Antibody Fv design against Immunity protein 74

Target, Immunity protein 74 from Bacteroidota: MKVEYSILTPSTMKIIVDNKKEMYIQGEGTTEPKFYADIDSIKNWEPPYEQEPITENEKKEIISSIEKASKKGKIPIIFD

Starting Fv, with its heavy and light chains each numbered sequentially: VH: QITLKESGPTLVKPTQTLTLTCTFSGFSLSTPGIDASWIRQPPGKALEWLASITRLDNKFYNPSLKSRLTVTKDTSKNQVVLTMTNMDPVDTATYYCARIDYRGSYYWGQGTLVTVSS VL: DIQMTQSPSSLSTSVGDRVTITCRASQDFNGPVAWYQQKPGKAPKLLIYDNSKLQSGVASRFSGSGSGTDFTFTISSLQPEDVATYFCQQLSDFIPTFGQGTKLEIK

Predicted complex (target, then binder):
């Protein structure tokens, strides 16, 4: 599983899996700086993949990948 | 229908403090994933971002202007307020408020021209 | 802070022509670029978001592309109503910046 992300706004992050499936999740950017991503906003893929469920294993892998990658960047991502 | 309207003085004297209010209709400032922002445009010049405020009251300022800016919101009135101190003629511009949606897109108010002159 | 350098600063061309405008970021960033149209005395209007996605209600002749540091906005066939200033916008470290704009005119 290839996981990429980008912070779109101080309140929204985009996640891309396998260069194909996208989702927008909610969060809160701070002046520390950090982005606190809301785990409960990980719900549905954007069309055309909105009918595919996100499994608990996928969710955990996505979270782990992003938190790890963000430690190397300017803005650490912390899932709540 | 979501609308944004800027209000405040159109003429300010040098050294005075500018206070602008943005009133939102058709959605709540408590909406998740929605930020509010202030942007200005001097006549014939590029847009310049001033400040943003999130649903949870995190505030971000243009670093070159940070000491002069304060952004606040009043969720009960569905309003965002910008205060800019020590106005100077170079601050003459159209001031816009905008909302930023969950995709990172800006939706703008009509703007209000503020002239700074003796 | 990432700066966006937009080119050309002005462009005059004919109805039906293909128009290309570029924005170059001062360094790589991991965030979206948006493109706006602004007519005199009016607020900017969003055309393209997230590098390449067309805003609802916007004509399909408008498109965007790019990644890394180089971003391109295209009008496939210029129409008379497309006379305006166009600019890009990016977000980095929660701070948006705007390109200086391209003034588009018809010969």
């Amino acid at each position: 599983m290839k996981v990429e992300y980008s912070i779109l706004t101080p309140s929204t992050m985009k996640i891309i899996v396998d260069n194909k499936k996208e989702m927008y999740i909610q969060g809160e950017g701070t002046t520390e700086p950090k982005f606190y991503a809301d785990i409960d906003s990980i719900k549905n893929w954007e069309p055309p993949y909105e009918q595919e469920p996100i499994t608990e294993n996928e969710k955990k892998e996505i979270i782990s990948s992003i938190e790890k990658a963000s430690k190397k960047g300017k803005i650490p991502i912390i899932f709540d | 229908q979501i609308t944004l309207k800027e209000s405040g003085p159109t003429l300010v004297k040098p050294t005075q403090t500018l206070t602008l209010t943005c009133t939102f209709s058709g959605f709540s400032l408590s909406t998740p994933g929605i930020d509010a922002s202030w942007i200005r445009q001097p006549p014939g010049k590029a847009l310049e971002w001033l400040a943003s405020i999130t649903r949870l009251d995190n505030k971000f300022y243009n670093p070159s202007l940070k000491s002069r800016l304060t952004v606040t919101k009043d969720t009960s009135k569905n309003q965002v307020v910008l205060t800019m101190t020590n106005m100077d003629p170079v601050d003459t511009a159209t001031y816009y408020c905008a909302r930023i949606d969950y995709r990172g897109s800006y939706y703008w108010g009509q703007g209000t021209l503020v002239t700074v002159s003796s | 802070d990432i700066q966006m350098t937009q080119s050309p600063s002005s462009l005059s061309t004919s109805v039906g022509d293909r128009v290309t405008i570029t924005c170059r970021a001062s360094q790589d960033f991991n965030g979206p670029v948006a493109w706006y149209q602004q007519k005199p005395g009016k607020a900017p209007k969003l055309l393209i978001y997230d590098n390449s996605k067309l805003q609802s209600g916007v004509a399909s002749r408008f498109s965007g592309s790019g990644s890394g540091t180089d971003f391109t906005f295209t009008i496939s066939s210029l129409q008379p109503e497309d006379v305006a200033t166009y600019f890009c916008q990016q977000l980095s470290d929660f701070i948006p910046t705007f390109g200086q704009g391209t003034k588009l005119e018809i010969k």

Every structure and binding outcome described here comes from computation, not from experimental measurement.

Trial 1. The heavy R103->L + light N30->D + light L91->V variant is predicted to bind about as tightly as the starting design, which remains the baseline. Leucine at heavy 103 in CDR-H3 rests against target Y24 as arginine does, suggesting that this contact needs no positive charge. Light 30 in CDR-L1 loses a faint contact with target S6, while light 91 in CDR-L3 still only grazes target I7 and L8.

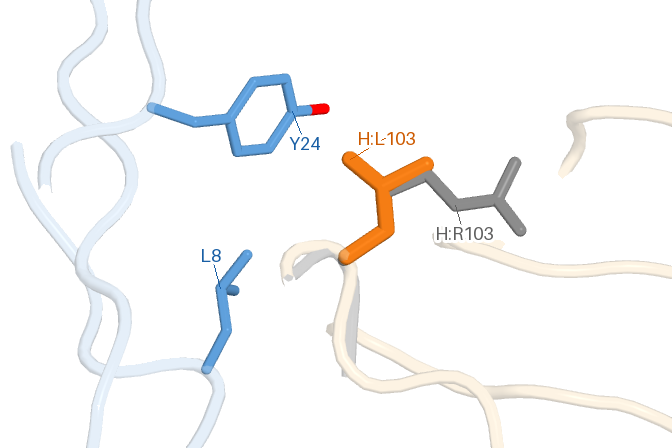
Heavy R103->L near target L8 and Y24, with the old side chain gray, the new one orange and target residues blue. Here and below, any dashes link polar atoms that lie close in one sampled model; the text goes by what most predictions agree on, which may be fewer bonds.

Trial 2. Light I95->T, computed against the baseline, comes out flat for binding. Neither isoleucine nor the smaller, polar threonine makes lasting contact with the target from this CDR-L3 position. The change is dropped.

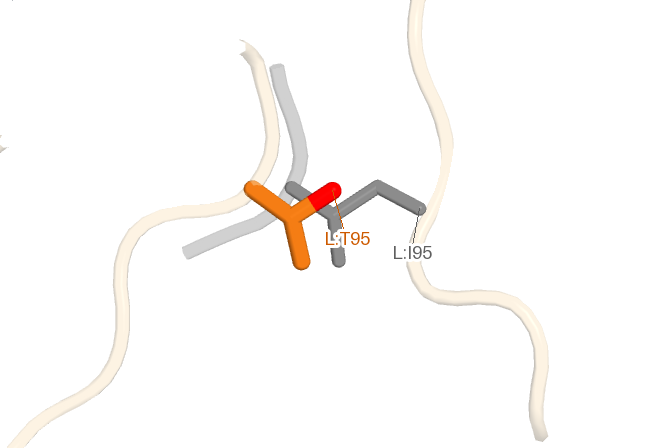
Light I95->T, with no target residue close enough to be drawn.

Trial 3. Consider heavy I100->V, which is predicted to improve binding. This CDR-H3 side chain loses a methyl group but still sits against target T9. Nearby, heavy D35 gains close contact with target S11, and heavy N58 with target G29. The smaller residue may let neighbouring loops settle more snugly onto the target. This variant becomes the baseline.

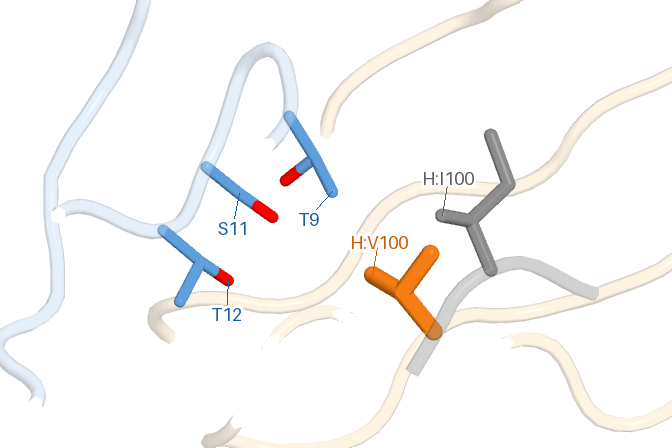
Heavy I100->V beside target T9, S11 and T12.

Trial 4. Heavy N58->H + heavy F60->N is a large loss for predicted binding. In CDR-H2, the ring of heavy F60 covers target P10, G29, T30 and T31, whereas asparagine only brushes P10 and T31. Histidine at heavy 58 keeps the hydrogen bond to target E28 and the contact with T30, but loses its hold on G29, including a hydrogen bond to the backbone. Losing the aromatic cover is a plausible cause, although the two changes are not tested separately. The baseline stands.

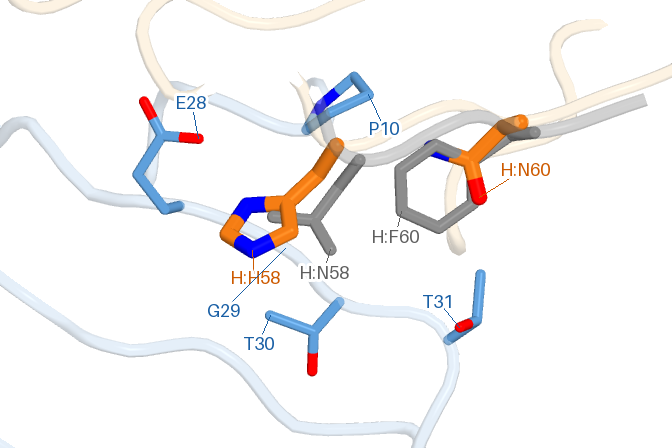
Heavy N58->H + heavy F60->N with target P10, E28, G29, T30 and T31.

Trial 5. As a result of heavy D35->S + heavy G104->N, predicted affinity decreases. Heavy D35 in CDR-H1 hydrogen-bonds to target T9 and S11, including the S11 backbone, and lies against P10. Serine, shorter and uncharged, only skims target P10 and S11. Heavy N104 in CDR-H3 now leans on target T9, and other contacts appear, including a backbone hydrogen bond from heavy I34 to target S11. These gains apparently cannot replace the carboxylate, though losing a flexible glycine may also cost something. Neither change is kept.

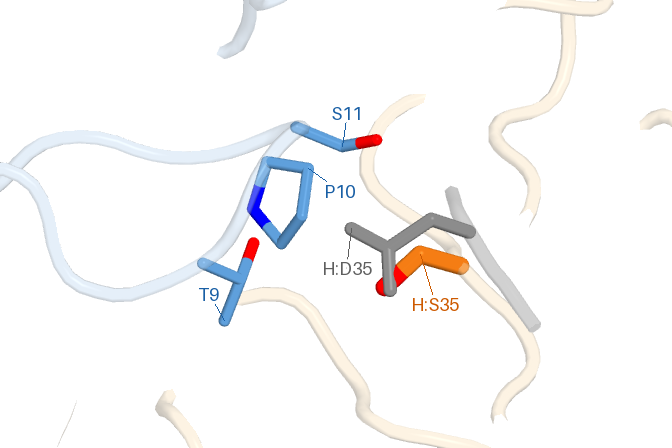
Heavy D35->S beside target T9, P10 and S11.

Trial 6. The heavy L56->Y + light L91->Y + light D93->T variant is predicted to bind less tightly than the baseline. Tyrosine at heavy 56 in CDR-H2 meets target E28 as leucine does, but nearby heavy N58 loses its hydrogen bond to the target G29 backbone. In CDR-L3, light Y91 makes firmer contact with target L8. Light 93, however, gives up a salt bridge to target K74 and contact with I75, and merely grazes I7. Either loop could account for the decline, and the baseline stays.

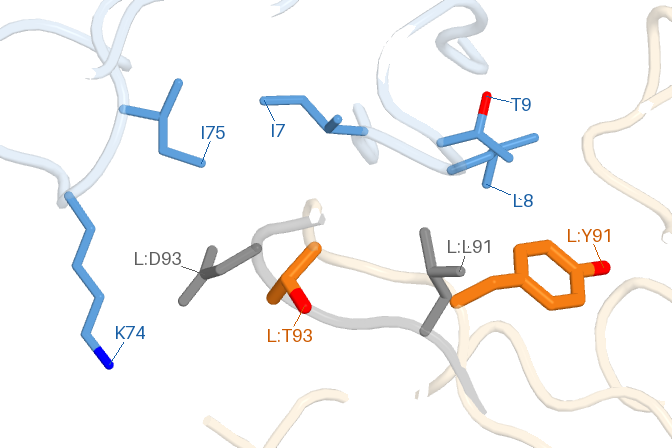
Light L91->Y + light D93->T with target I7, L8, T9, K74 and I75.

Trial 7. Heavy L56->Y + heavy R103->V, computed against the baseline, comes out negative for binding. The two positions keep their respective contacts with target E28 and Y24. Heavy N58 again loses its hydrogen bond to target G29, now along with its close fit there, and light K53 comes near the like-charged target K14. Heavy Y56 is shared with trial 6, so its bulk may be disturbing CDR-H2, although it is not tested alone. Both changes are dropped.

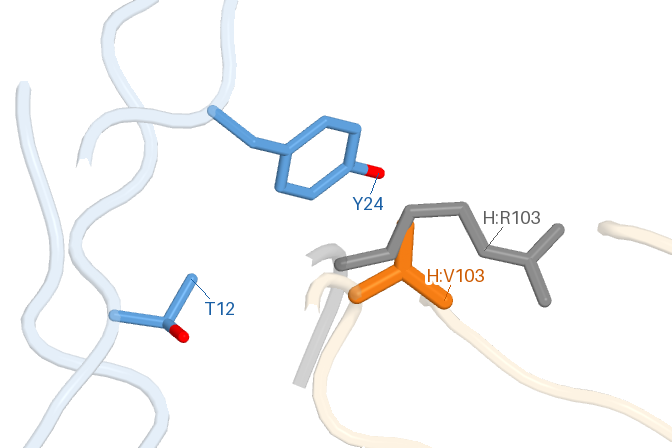
Heavy R103->V near target T12 and Y24.

Trial 8. Heavy D35->E + heavy S52->T + light L91->F is binding-neutral in the prediction. Glutamate at heavy 35 preserves the hydrogen bonds to target T9 and S11, supporting the idea that a carboxylate suits this spot. Heavy 52 in CDR-H2 remains at the fringe of target P10. Light F91 reaches further than leucine, spreading over target I7 through P10. Meanwhile, heavy N58 loses its hydrogen bond to target G29, heavy T54 leaves target P10, and light D93 leaves target I75. Gains and losses may cancel, and the baseline is unchanged.

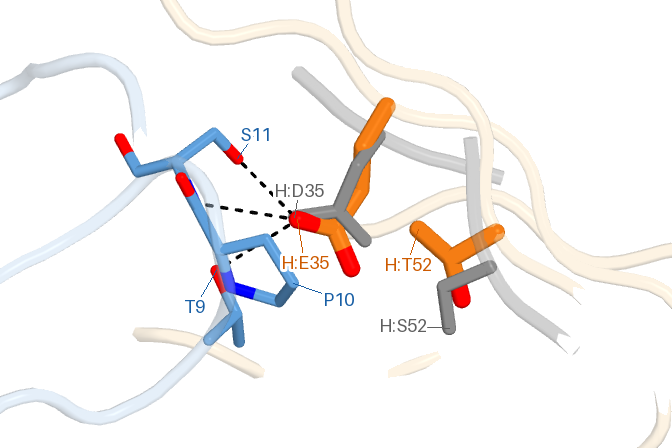
Heavy D35->E + heavy S52->T beside target T9, P10 and S11.

Trial 9. With heavy R103->S + light N30->K, predicted affinity holds. Even a small serine at heavy 103 stays in contact with target Y24, further evidence of a permissive position. Lysine at light 30 gives up the asparagine's contact with target S6 at no evident net cost. Neither change is carried forward.

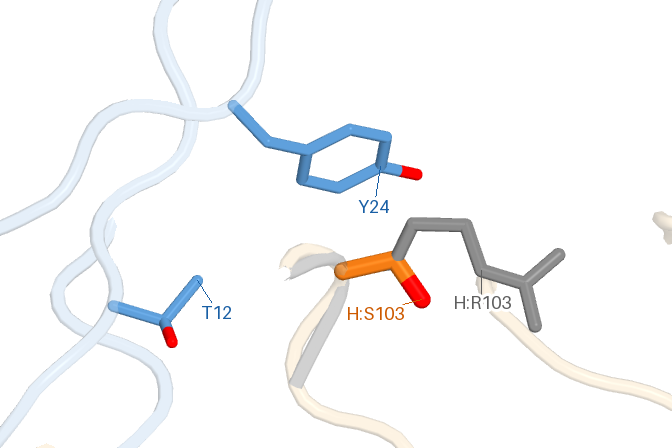
Heavy R103->S near target T12 and Y24.

Trial 10. Consider heavy G33->H + light P32->A, which improves modelled binding. Heavy G33 in CDR-H1 offers a backbone hydrogen bond to target S11. Histidine instead lies against target Q26, G27 and D38, and hydrogen-bonds to D38. Heavy Y102 also gains a backbone hydrogen bond to target Q26. In CDR-L1, alanine at light 32 has less contact with target L8 than proline does, but it may let the loop relax. Either change could be responsible, and both enter the baseline.

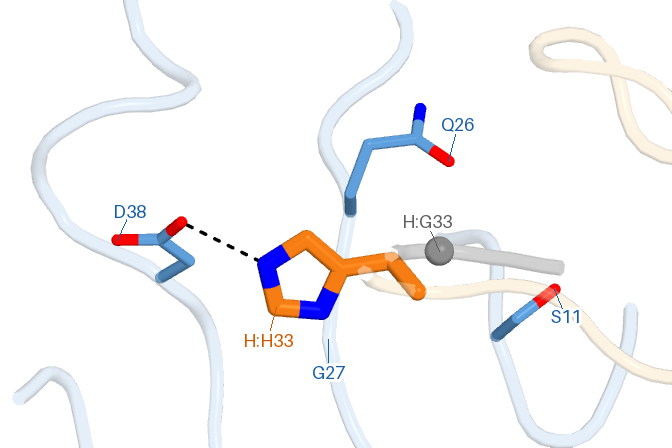
Heavy G33->H with target S11, Q26, G27 and D38.

Trial 11. Heavy S30->T + heavy H33->G + heavy Y106->D is a gain for predicted binding. Restoring glycine removes the histidine's contacts and leaves only slight ones with target S11, T12 and Q26. Heavy 30 in CDR-H1 and heavy 106 in CDR-H3 have no stable target contact before or after. Heavy T54 regains target P10 and heavy Y102 settles on target T12, while heavy D35 loses its hydrogen bonds to target T9 and the S11 backbone. The contacts do not clearly explain the gain, but the histidine is evidently dispensable in this setting. All three changes enter the baseline.

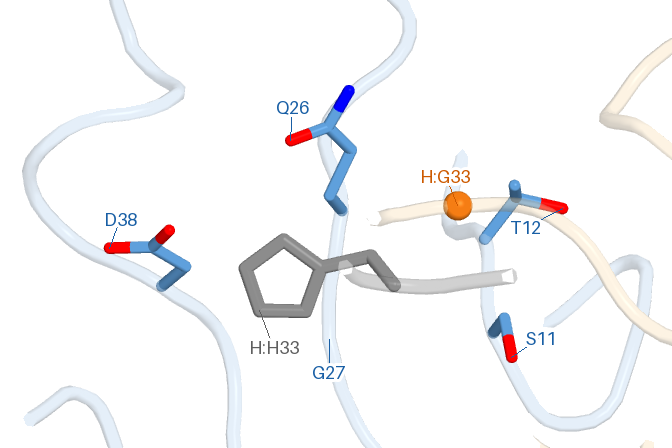
Heavy H33->G with target S11, T12, Q26, G27 and D38.

Trial 12. The heavy I34->V + light N30->R + light K53->H variant is expected to bind about as tightly as the baseline. Heavy 34 in CDR-H1 still only skims target S11. Arginine at light 30 keeps the hydrogen bond to the target Y5 backbone and lies along Y5 and S6. It loses the hydrogen bond to target S6, which gains one from the backbone of light G31. In CDR-L2, light 53 trades a salt bridge with target E22 and a hydrogen bond to Y24 for a hydrogen bond to E22. These exchanges seem to balance, and the baseline stays.

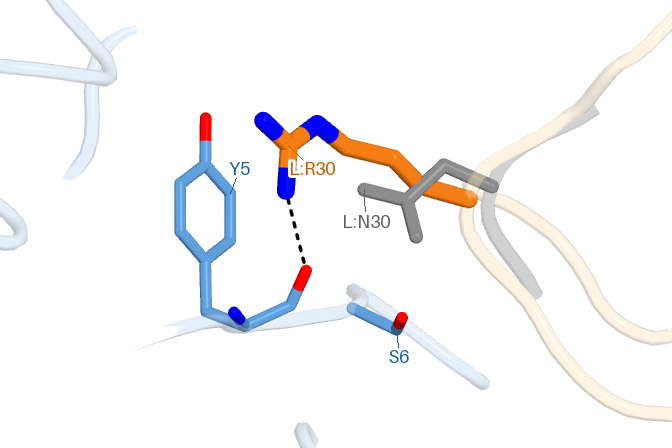
Light N30->R beside target Y5 and S6.

Trial 13. Heavy R55->E, computed against the baseline, comes out flat for binding. Reversing a charge near target E28 might be expected to cause repulsion, but this CDR-H2 residue hardly reaches it in either form. The change is not kept.

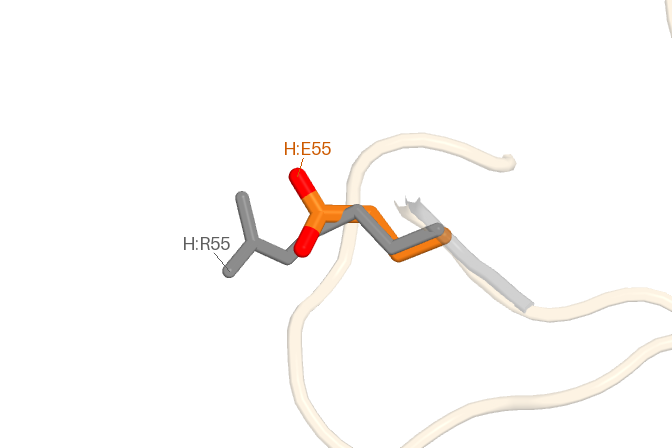
Heavy R55->E, with no target residue near enough to be drawn.

Trial 14. Consider heavy P32->Y, which leaves predicted binding about where it is. Proline at this CDR-H1 position grazes target Q26, and tyrosine adds only a glancing contact with target D38. The larger ring seems to find no surface to bury against, and the baseline keeps proline.

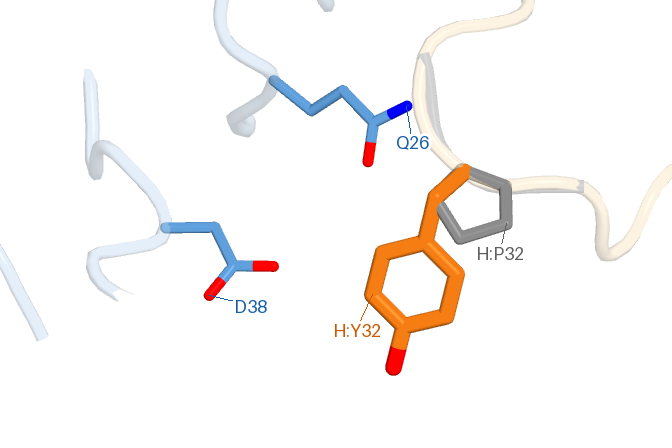
Heavy P32->Y near target Q26 and D38.

Trial 15. Heavy Y102->F is predicted to be binding-neutral. Both rings lie against target T12 and Y24 from CDR-H3, suggesting that the hydroxyl adds little. As in trials 12 to 14, heavy F60 loses contact with target T31 without an evident penalty. Tyrosine stays.

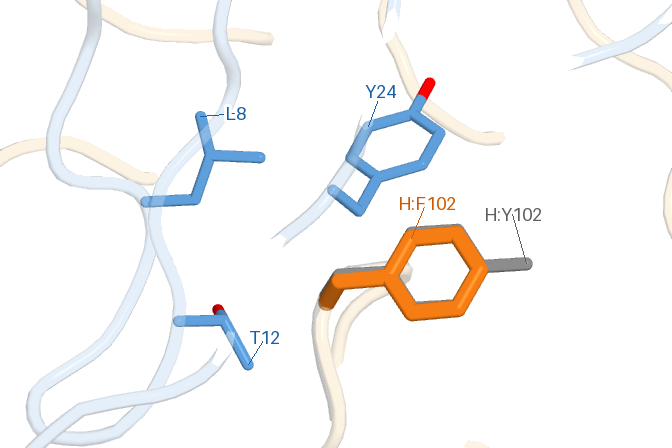
Heavy Y102->F with target L8, T12 and Y24.

The best design is the baseline set in trial 11, and its predicted binding is far better than that of the start. Its net changes are heavy S30->T + heavy I100->V + heavy Y106->D + light P32->A.

Final Fv: VH: QITLKESGPTLVKPTQTLTLTCTFSGFSLTTPGIDASWIRQPPGKALEWLASITRLDNKFYNPSLKSRLTVTKDTSKNQVVLTMTNMDPVDTATYYCARVDYRGSDYWGQGTLVTVSS VL: DIQMTQSPSSLSTSVGDRVTITCRASQDFNGAVAWYQQKPGKAPKLLIYDNSKLQSGVASRFSGSGSGTDFTFTISSLQPEDVATYFCQQLSDFIPTFGQGTKLEIK

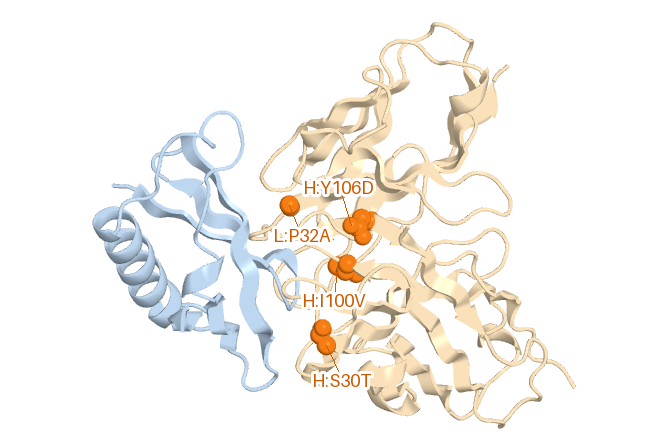
The final complex, with the target pale blue, the binder pale orange and side chains that differ from the start as orange spheres.

The predictions favor a binder that fits closely around target T9 to S11 and E28 to T31. They point to an aromatic ring at heavy 60 over target P10 and G29, a carboxylate at heavy 35 facing target S11, and asparagine at heavy 58 bonding to target E28 and the G29 backbone. These preferences are inferred from combined changes. The only improvement isolated to one change is valine over isoleucine at heavy 100, against target T9. Heavy T30, heavy D106 and light A32 accompany predicted gains, but their individual roles are unresolved.

Around this core, either tyrosine or phenylalanine at heavy 102 serves to cover target T12 and Y24. Heavy T54 hydrogen-bonds to target E28, light D50 pairs with target K14, and light F94 lies on target I7, P10, G29 and I75, though none of these three is varied. Light N30 and light K53 supply polar contacts that appear more adaptable.

The predictions argue against small polar replacements at heavy 35 or heavy 60, and against combinations containing tyrosine at heavy 56. They also suggest caution in replacing light D93. Adding bulk at heavy 32 or reversing the charge at heavy 55, both on the rim of the interface, brings no predicted benefit.